Reading a minibinder's interface with ribonuclease VapC

VapC is a bacterial ribonuclease, the toxin of a toxin-antitoxin pair. The site considered here is a largely helical surface where aromatic side chains lie near many acidic ones.

Target sequence: MIGLDTNVLARYYVADTADAESARQREAARRLIDSGAPLAVSKTALLELEWVMRGYYEFDPGRILRALRHLLALPYVEIEDRAAVEAALSHYESGLDFADAMHHAAYRQCRAMATFDDRRFARRAKRMGLTPPVVQPT

Starting minibinder, 75 residues: DRERRRRFARRMLRYYRFLRREGASYLFSARDRRIIRRFLRTVDSGEDPSFDLLLRFGIIMYRVRRQFLRLRAAQ

The predicted pose of the binder on its target:
Amino acid sequence: MIGLDTNVLARYYVADTADAESARQREAARRLIDSGAPLAVSKTALLELEWVMRGYYEFDPGRILRALRHLLALPYVEIEDRAAVEAALSHYESGLDFADAMHHAAYRQCRAMATFDDRRFARRAKRMGLTPPVVQPT
Amino acid sequence: DRERRRRFARRMLRYYRFLRREGASYLFSARDRRIIRRFLRTVDSGEDPSFDLLLRFGIIMYRVRRQFLRLRAAQ
């Protein structure tokens, strides 16, 4: 089983072939990912990939979501904590920051998620009706 | 392309300077510091950083800036 680093995933999903090295790396990434070999993707690689697509390539959330869902649908790719990642993608589609969505989804079996970040994340979670509820410690 | 890389590098350098100014440098690991030094040396020499080096630098800036802003929000 081969773990995929963020730069391999980035080369696979973005046609950035402005120079020969970029073209070689993209072809190598496509060959590996389309090979049918068993592959693994960590939650941290997913977080980094979303940021690369959003921060470096300046893709809108819809395009990023399509790429992430495509990755989750590839045969032979094992996603770390797939159920949590799928829940996070649903919340991301609804407008939640992806890192917040991933953290919240990791606690989906809990009674609540506690945070001191009440002015941004907790308020948004309440508006969206997320479960478990996001609460501020007192 | 080369213009995108330069634009992104300038933005990530602004994040780096912000983090230095705010006293957030303690959040950089030893490995982070090696990558930062390599990136800064490349830029100071007038060379364009490779795609991989640029992404590694950017990932550090994103992660540490997010950590810092969350710590500040908790105060």
């Amino acid at each position: 089983m081969i773990g995929l680093d963020t730069n391999v995933l980035a080369r696979y999903y973005v046609a950035d072939t402005a120079d020969a090295e970029s073209a070689r790396q993209r072809e190598a990434a496509r060959r590996l990912i389309d090979s049918g070999a068993p592959l693994a993707v960590s939650k941290t690689a997913l977080l980094e990939l979303e940021w690369v697509m959003r921060g470096y390539y300046e893709f809108d959330p819809g395009r990023i979501l399509r790429a992430l869902r495509h990755l989750l649908a590839l045969p032979y790719v094992e996603i770390e904590d797939r159920a949590a990642v799928e829940a996070a993608l649903s919340h991301y589609e609804s407008g939640l920051d992806f890192a917040d969505a991933m953290h919240h989804a990791a606690y989906r079996q809990c009674r609540a998620m506690a945070t001191f970040d009440d002015r941004r994340f907790a308020r948004r979670a309440k508006r969206m009706g997320l479960t478990p509820p996001v609460v501020q410690p007192t | 392309d080369r213009e995108r890389r330069r634009r992104f590098a300038r933005r990530m350098l602004r994040y780096y300077r912000f983090l230095r100014r705010e006293g957030a440098s303690y959040l950089f690991s030893a490995r982070d510091r090696r990558i930062i030094r390599r990136f800064l040396r490349t830029v100071d020499s007038g060379e364009d950083p490779s795609f991989d080096l640029l992404l590694r630098f950017g990932i550090i800036m994103y992660r540490v800036r997010r950590q810092f802003l969350r710590l500040r929000a908790a105060q």

All structures and binding outcomes below come from computation, with no experimental measurement behind them. The binder meets the target mainly through its first and third helices. Each design is made from the running best and compared with it, and substitutions always refer to the binder.

What does Arg4 to Lys do in the first helix? Result: it is predicted to be tolerated, and the running best stands. Arginine rests against target Tyr56 and Tyr57, while lysine keeps only Tyr57. Another long, positive side chain seems an adequate stand-in.

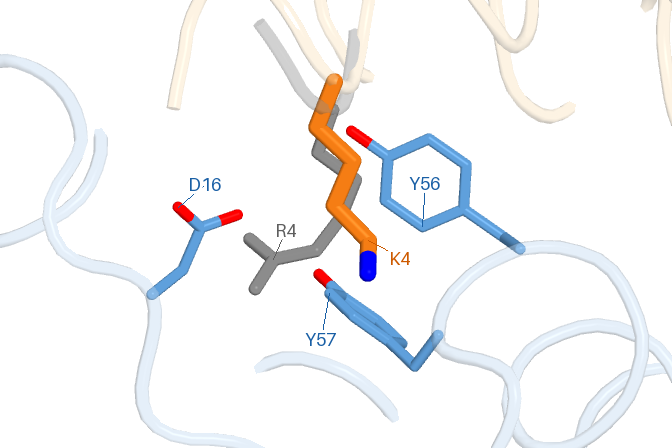
Arg4 to Lys near target Tyr56 and Tyr57, with the old side chain gray, the new one orange and target residues blue. Throughout, dashed lines are the polar contacts of just the one model drawn; the description keeps to bonds found in a majority of the models.

How does Arg11 to Ala, in the same helix, fare? Result: the prediction is essentially unchanged, so it is not adopted. Alanine cannot make arginine's hydrogen bond to the backbone of target Gly55, which suggests that bond is dispensable.

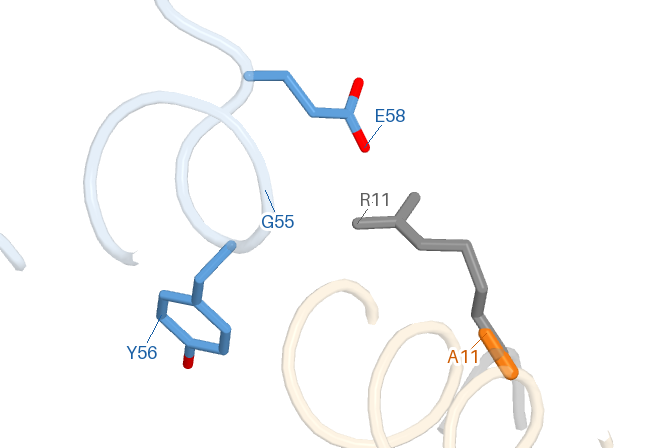
Arg11 to Ala near target Gly55, Tyr56 and Glu58.

What about Phe51 to Glu in the third helix? Result: this is predicted to be tolerated, without displacing the running best. The ring lies against target Arg11 and Tyr56. Glutamate forms a salt bridge with the former and a hydrogen bond with the latter, but nearby target Asp16 shares its charge, perhaps cancelling the gain.

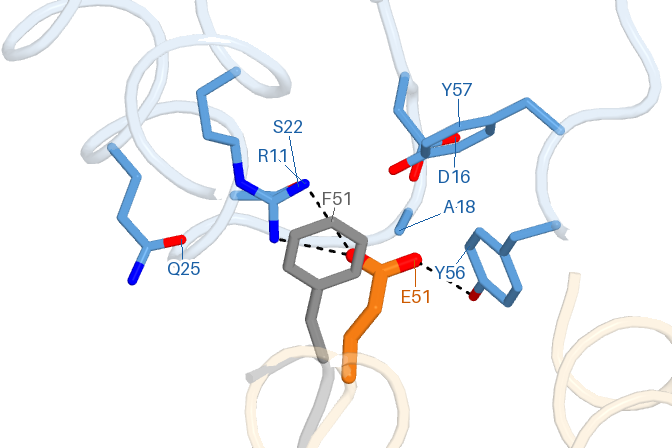
Phe51 to Glu near target Arg11, Asp16 and Tyr56.

What happens with Tyr62 to His, further along that helix? Result: it is predicted to be advantageous and becomes the running best. Both rings sit against target Trp51, but histidine also hydrogen bonds to it. Adding a polar link while keeping the packing is the likely benefit.

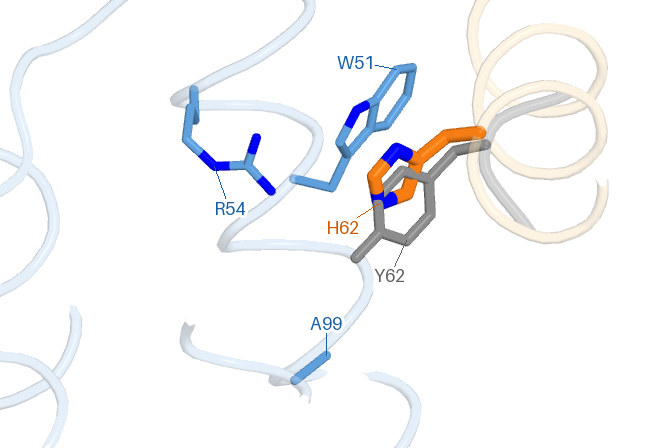
Tyr62 to His near target Trp51, Arg54 and Ala99.

How do Phe8 to Met and Asp52 to Glu fare together? Result: the pair is predicted to be damaging and is dropped. Phenylalanine touches target Trp51 and Tyr56, whereas flexible methionine holds only Tyr56. The longer glutamate loses aspartate's hydrogen bond to target Asn7. Either loss could be responsible, and new contacts elsewhere do not compensate.

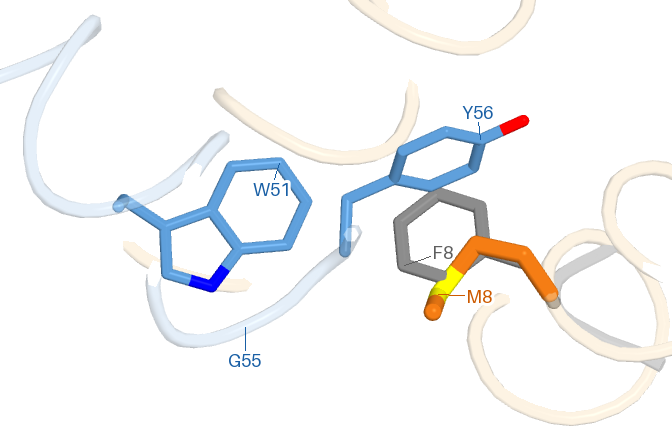
Phe8 to Met near target Trp51, Gly55 and Tyr56.

What does Leu55 to Trp do in the third helix? Result: a damaging effect is predicted, so leucine stays. Leucine fits against target Val52 and Tyr56. Tryptophan keeps Val52 but trades Tyr56 for Thr6 and Asn7, probably less suitable neighbours for a large, mostly nonpolar ring.

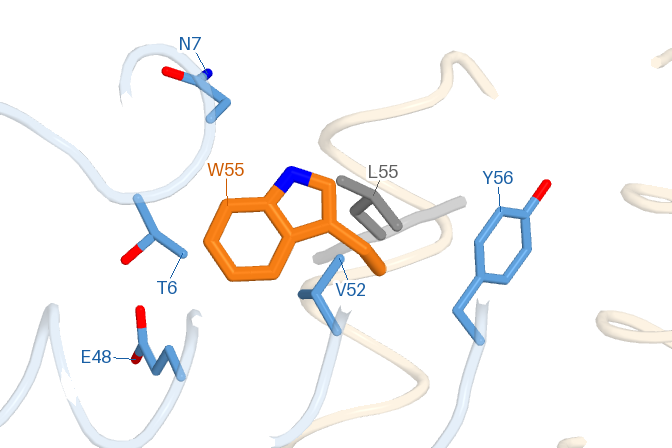
Leu55 to Trp near target Thr6, Asn7, Val52 and Tyr56.

What comes of Arg11 to Asn with Gly58 to Trp? Result: the combination is predicted to be damaging and is set aside. Asparagine gives up the hydrogen bond to target Gly55. Where glycine only grazes target Trp51, tryptophan presses on Gly55. Meanwhile binder Phe8 loses target Trp51 and binder Leu55 loses target Tyr56, suggesting a disturbed fit.

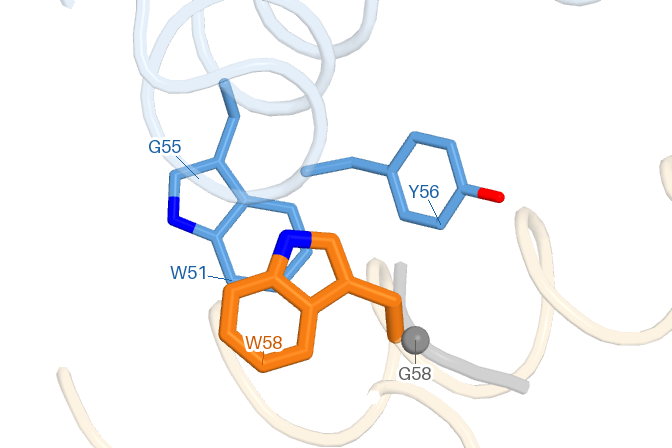
Gly58 to Trp near target Trp51, Gly55 and Tyr56.

And Arg5 to Lys with Gly58 to Ala? Result: together they are predicted to be damaging, and neither is kept. Lysine sheds a close approach to positive target Arg11, but also arginine's salt bridge to target Asp19 and hydrogen bond to Ser22. Alanine gains packing on target Trp51, while binder Leu55 leaves target Tyr56. Either substitution may carry the cost.

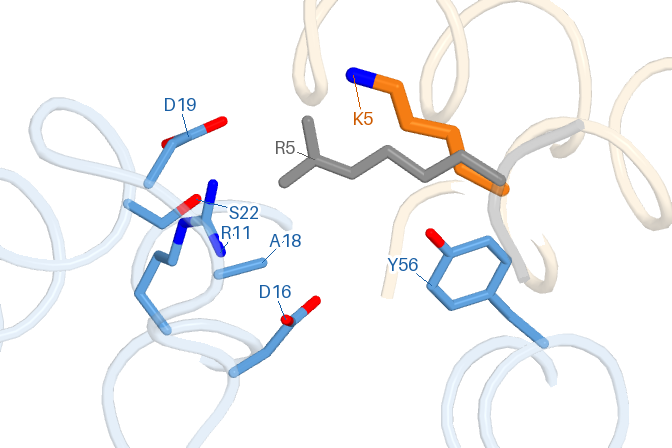
Arg5 to Lys near target Arg11, Asp19 and Ser22.

How does Arg4 to Tyr fare alongside Arg11 to Leu? Result: the prediction is damaging, and the running best holds. Tyrosine preserves the packing on target Tyr56 and adds a hydrogen bond to its backbone. Leucine loses the bond to target Gly55, but alanine did so harmlessly, so the contacts leave this outcome unexplained.

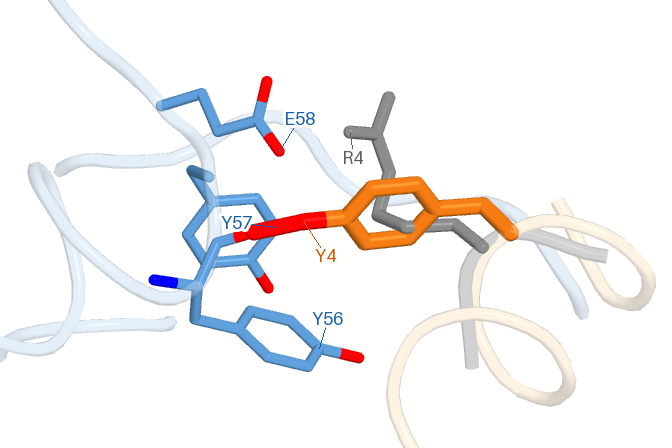
Arg4 to Tyr near target Tyr56, Tyr57 and Glu58.

What does Gly58 to Trp do alone? Result: it is predicted to be damaging, so glycine remains. Tryptophan reaches target Val52 and Gly55 and hydrogen bonds to the Trp51 backbone. Yet binder Phe8 again loses target Trp51, and binder Arg4 loses target Tyr56. The bulky ring appears to make its contacts at its neighbours' expense.

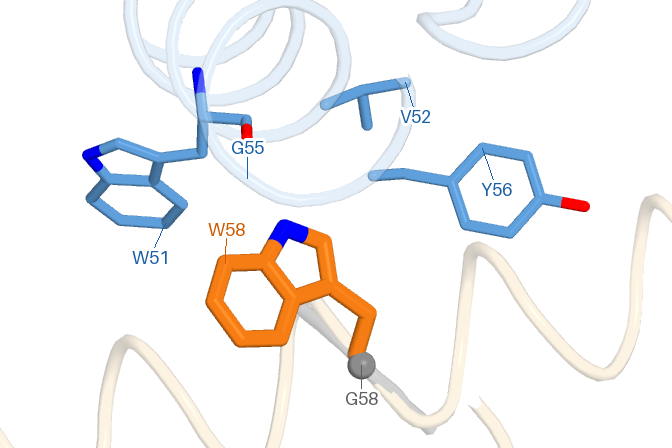
Gly58 to Trp near target Trp51, Val52, Gly55 and Tyr56.

What about Asp1 to Ser, in the loop at the binder's tip? Result: predicted to be advantageous, it joins His62 in the running best. Both residues only brush target Asp16 and Ala18, and serine also skims Tyr56. Such faint contacts explain little, though removing a negative charge near an acidic surface may help.

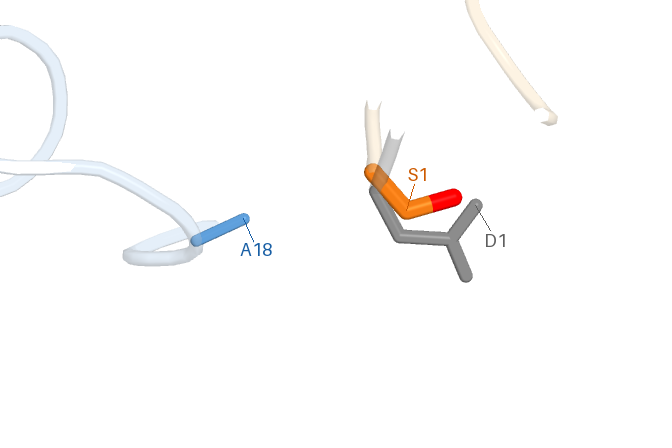
Asp1 to Ser near target Ala18.

How does Leu55 to Gln fare? Result: it is predicted to be severely damaging and is discarded. Glutamine keeps leucine's contact with target Val52 but loses Tyr56. A polar amide is probably a poor replacement for a hydrophobic side chain beside that ring.

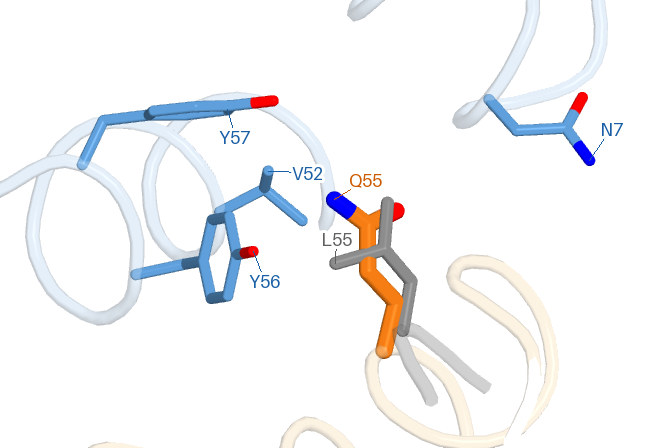
Leu55 to Gln near target Asn7, Val52 and Tyr56.

What follows from Phe51 to Leu with Asp52 to Asn? Result: the pair is predicted to be advantageous, and both enter the running best. Leucine extends the packing from target Arg11 to Asp16 and Tyr56. Asparagine removes a negative charge near target Asp5 and exchanges a hydrogen bond with Asn7 for bonds to Arg11 and Gln25, while still touching Asn7. Binder Arg5 also gains a salt bridge to target Asp16. Neither substitution is tested alone, so the credit cannot be divided.

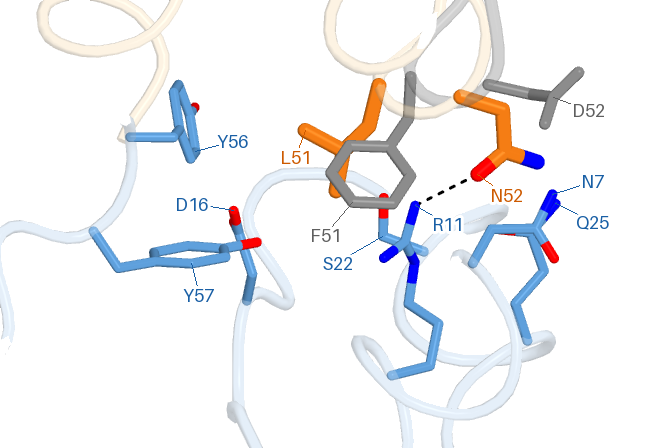
Phe51 to Leu and Asp52 to Asn near target Asn7, Arg11, Asp16, Gln25 and Tyr56.

What does Arg66 to Ile do, late in the third helix? Result: the substitution is predicted to be damaging and is not retained. Arginine forms salt bridges with target Asp97 and Asp100. Shorter, uncharged isoleucine makes no lasting contact, which likely accounts for the decline.

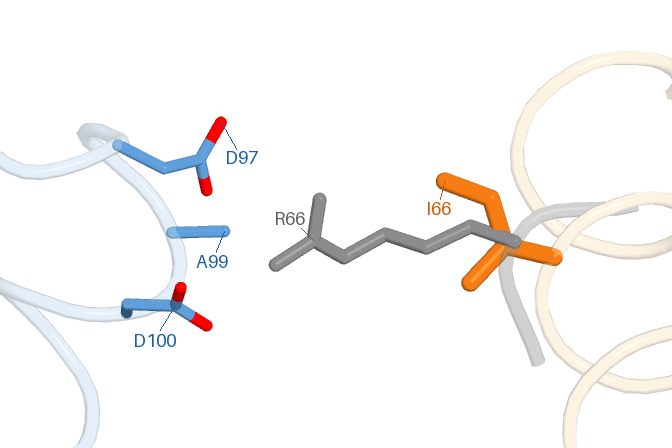
Arg66 to Ile near target Asp97, Ala99 and Asp100.

How do Leu55 to Gln and Arg56 to Met fare together? Result: they are predicted to be damaging, leaving the running best in place. Glutamine now keeps target Tyr56, touches Tyr57, and hydrogen bonds to Arg11 and Tyr57. Neutral methionine forfeits arginine's salt bridges to target Asp5 and Glu48. The pair alone cannot show which change matters.

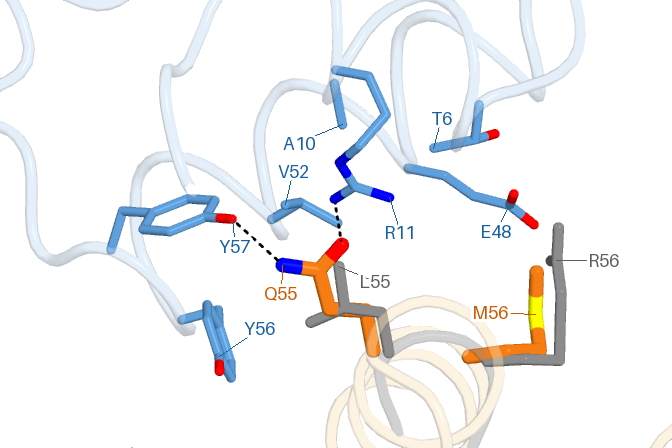
Leu55 to Gln and Arg56 to Met near target Arg11, Glu48, Tyr56 and Tyr57.

What about Arg56 to Met with Ile59 to Val? Result: a severely damaging effect is predicted, and both are rejected. The salt bridges to target Asp5 and Glu48 vanish again. Smaller valine keeps target Glu48 and Trp51 but no longer reaches Val52. Losing charge pairing and packing together may explain the size of the drop.

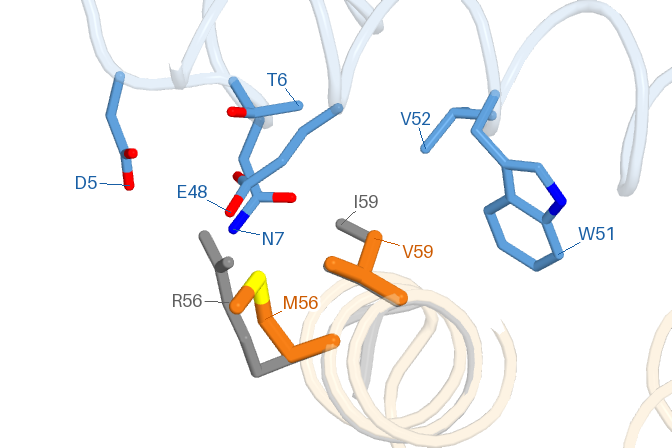
Arg56 to Met and Ile59 to Val near target Asp5, Glu48, Trp51 and Val52.

What does Leu55 to Gln do alone, now beside Leu51 and Asn52? Result: it is predicted to be damaging, and leucine is retained. Glutamine holds target Tyr56 and hydrogen bonds to Arg11 and Tyr57, though binder Arg4 slips off Tyr56. Those bonds may not repay the cost of burying a polar group. This substitution suffices for a decline, leaving the separate role of binder Arg56 uncertain.

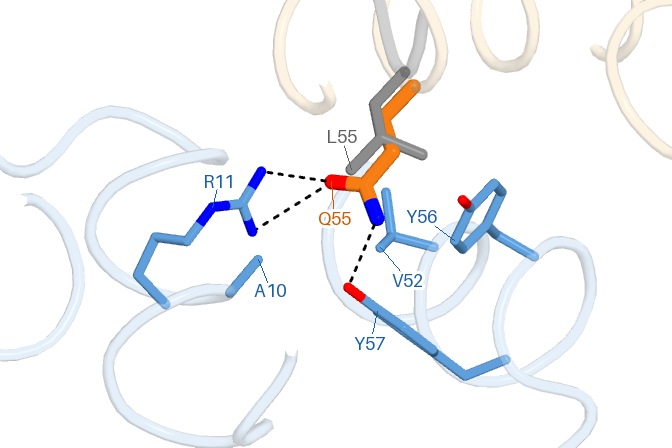
Leu55 to Gln near target Arg11, Tyr56 and Tyr57.

How does Arg70 to Phe, near the third helix's end, fare? Result: it is predicted to be severely damaging, so arginine stays. Its salt bridges to target Asp100 and Asp118 give way to no stable contact, suggesting this acidic patch needs a positive partner.

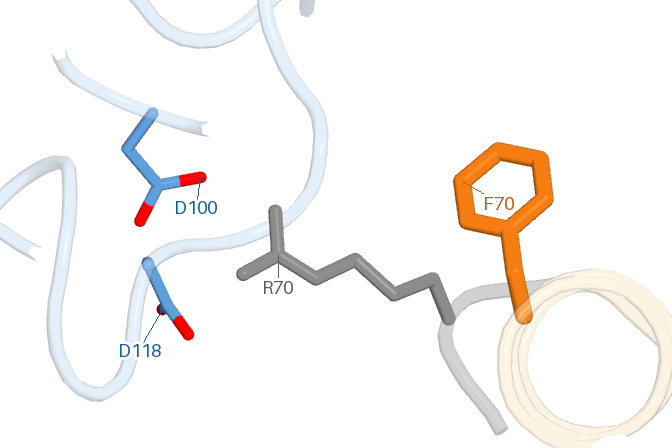
Arg70 to Phe near target Asp100 and Asp118.

The best design overall carries Asp1 to Ser, Phe51 to Leu, Asp52 to Asn and Tyr62 to His. It is predicted to bind far better than the start, with a confidently modelled interface.

Final sequence: SRERRRRFARRMLRYYRFLRREGASYLFSARDRRIIRRFLRTVDSGEDPSLNLLLRFGIIMHRVRRQFLRLRAAQ

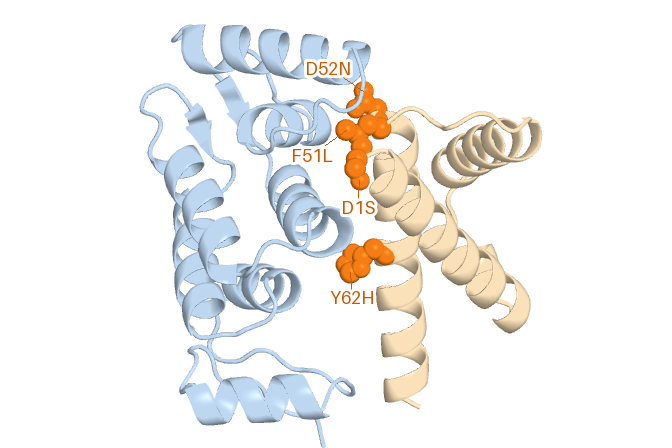
The final complex, with the target pale blue, the binder pale orange and side chains that differ from the start as orange spheres.

For this target, the predictions favor closely fitting hydrophobic side chains around its Trp51, Val52 and Tyr56. Binder Phe8, Leu55 and Ile59 supply these, with the clearest evidence for Leu55, and His62 adds a hydrogen-bonding ring beside target Trp51.

They also favor long, positive side chains facing the target's acids, especially binder Arg66 and Arg70 opposite Asp97, Asp100 and Asp118. Binder Arg5 and Arg56 form salt bridges too, but are changed only in pairs. Neutral serine is preferred to aspartate at binder position 1, as is Leu51 with Asn52 over the original pair. Binder positions 4 and 11 accept lysine and alanine, respectively.

The predictions argue against tryptophan at binder position 55 or 58, glutamine at 55, and hydrophobic replacements at 66 or 70. New contacts alone are a poor guide, especially when they displace existing packing on the target's aromatic rings.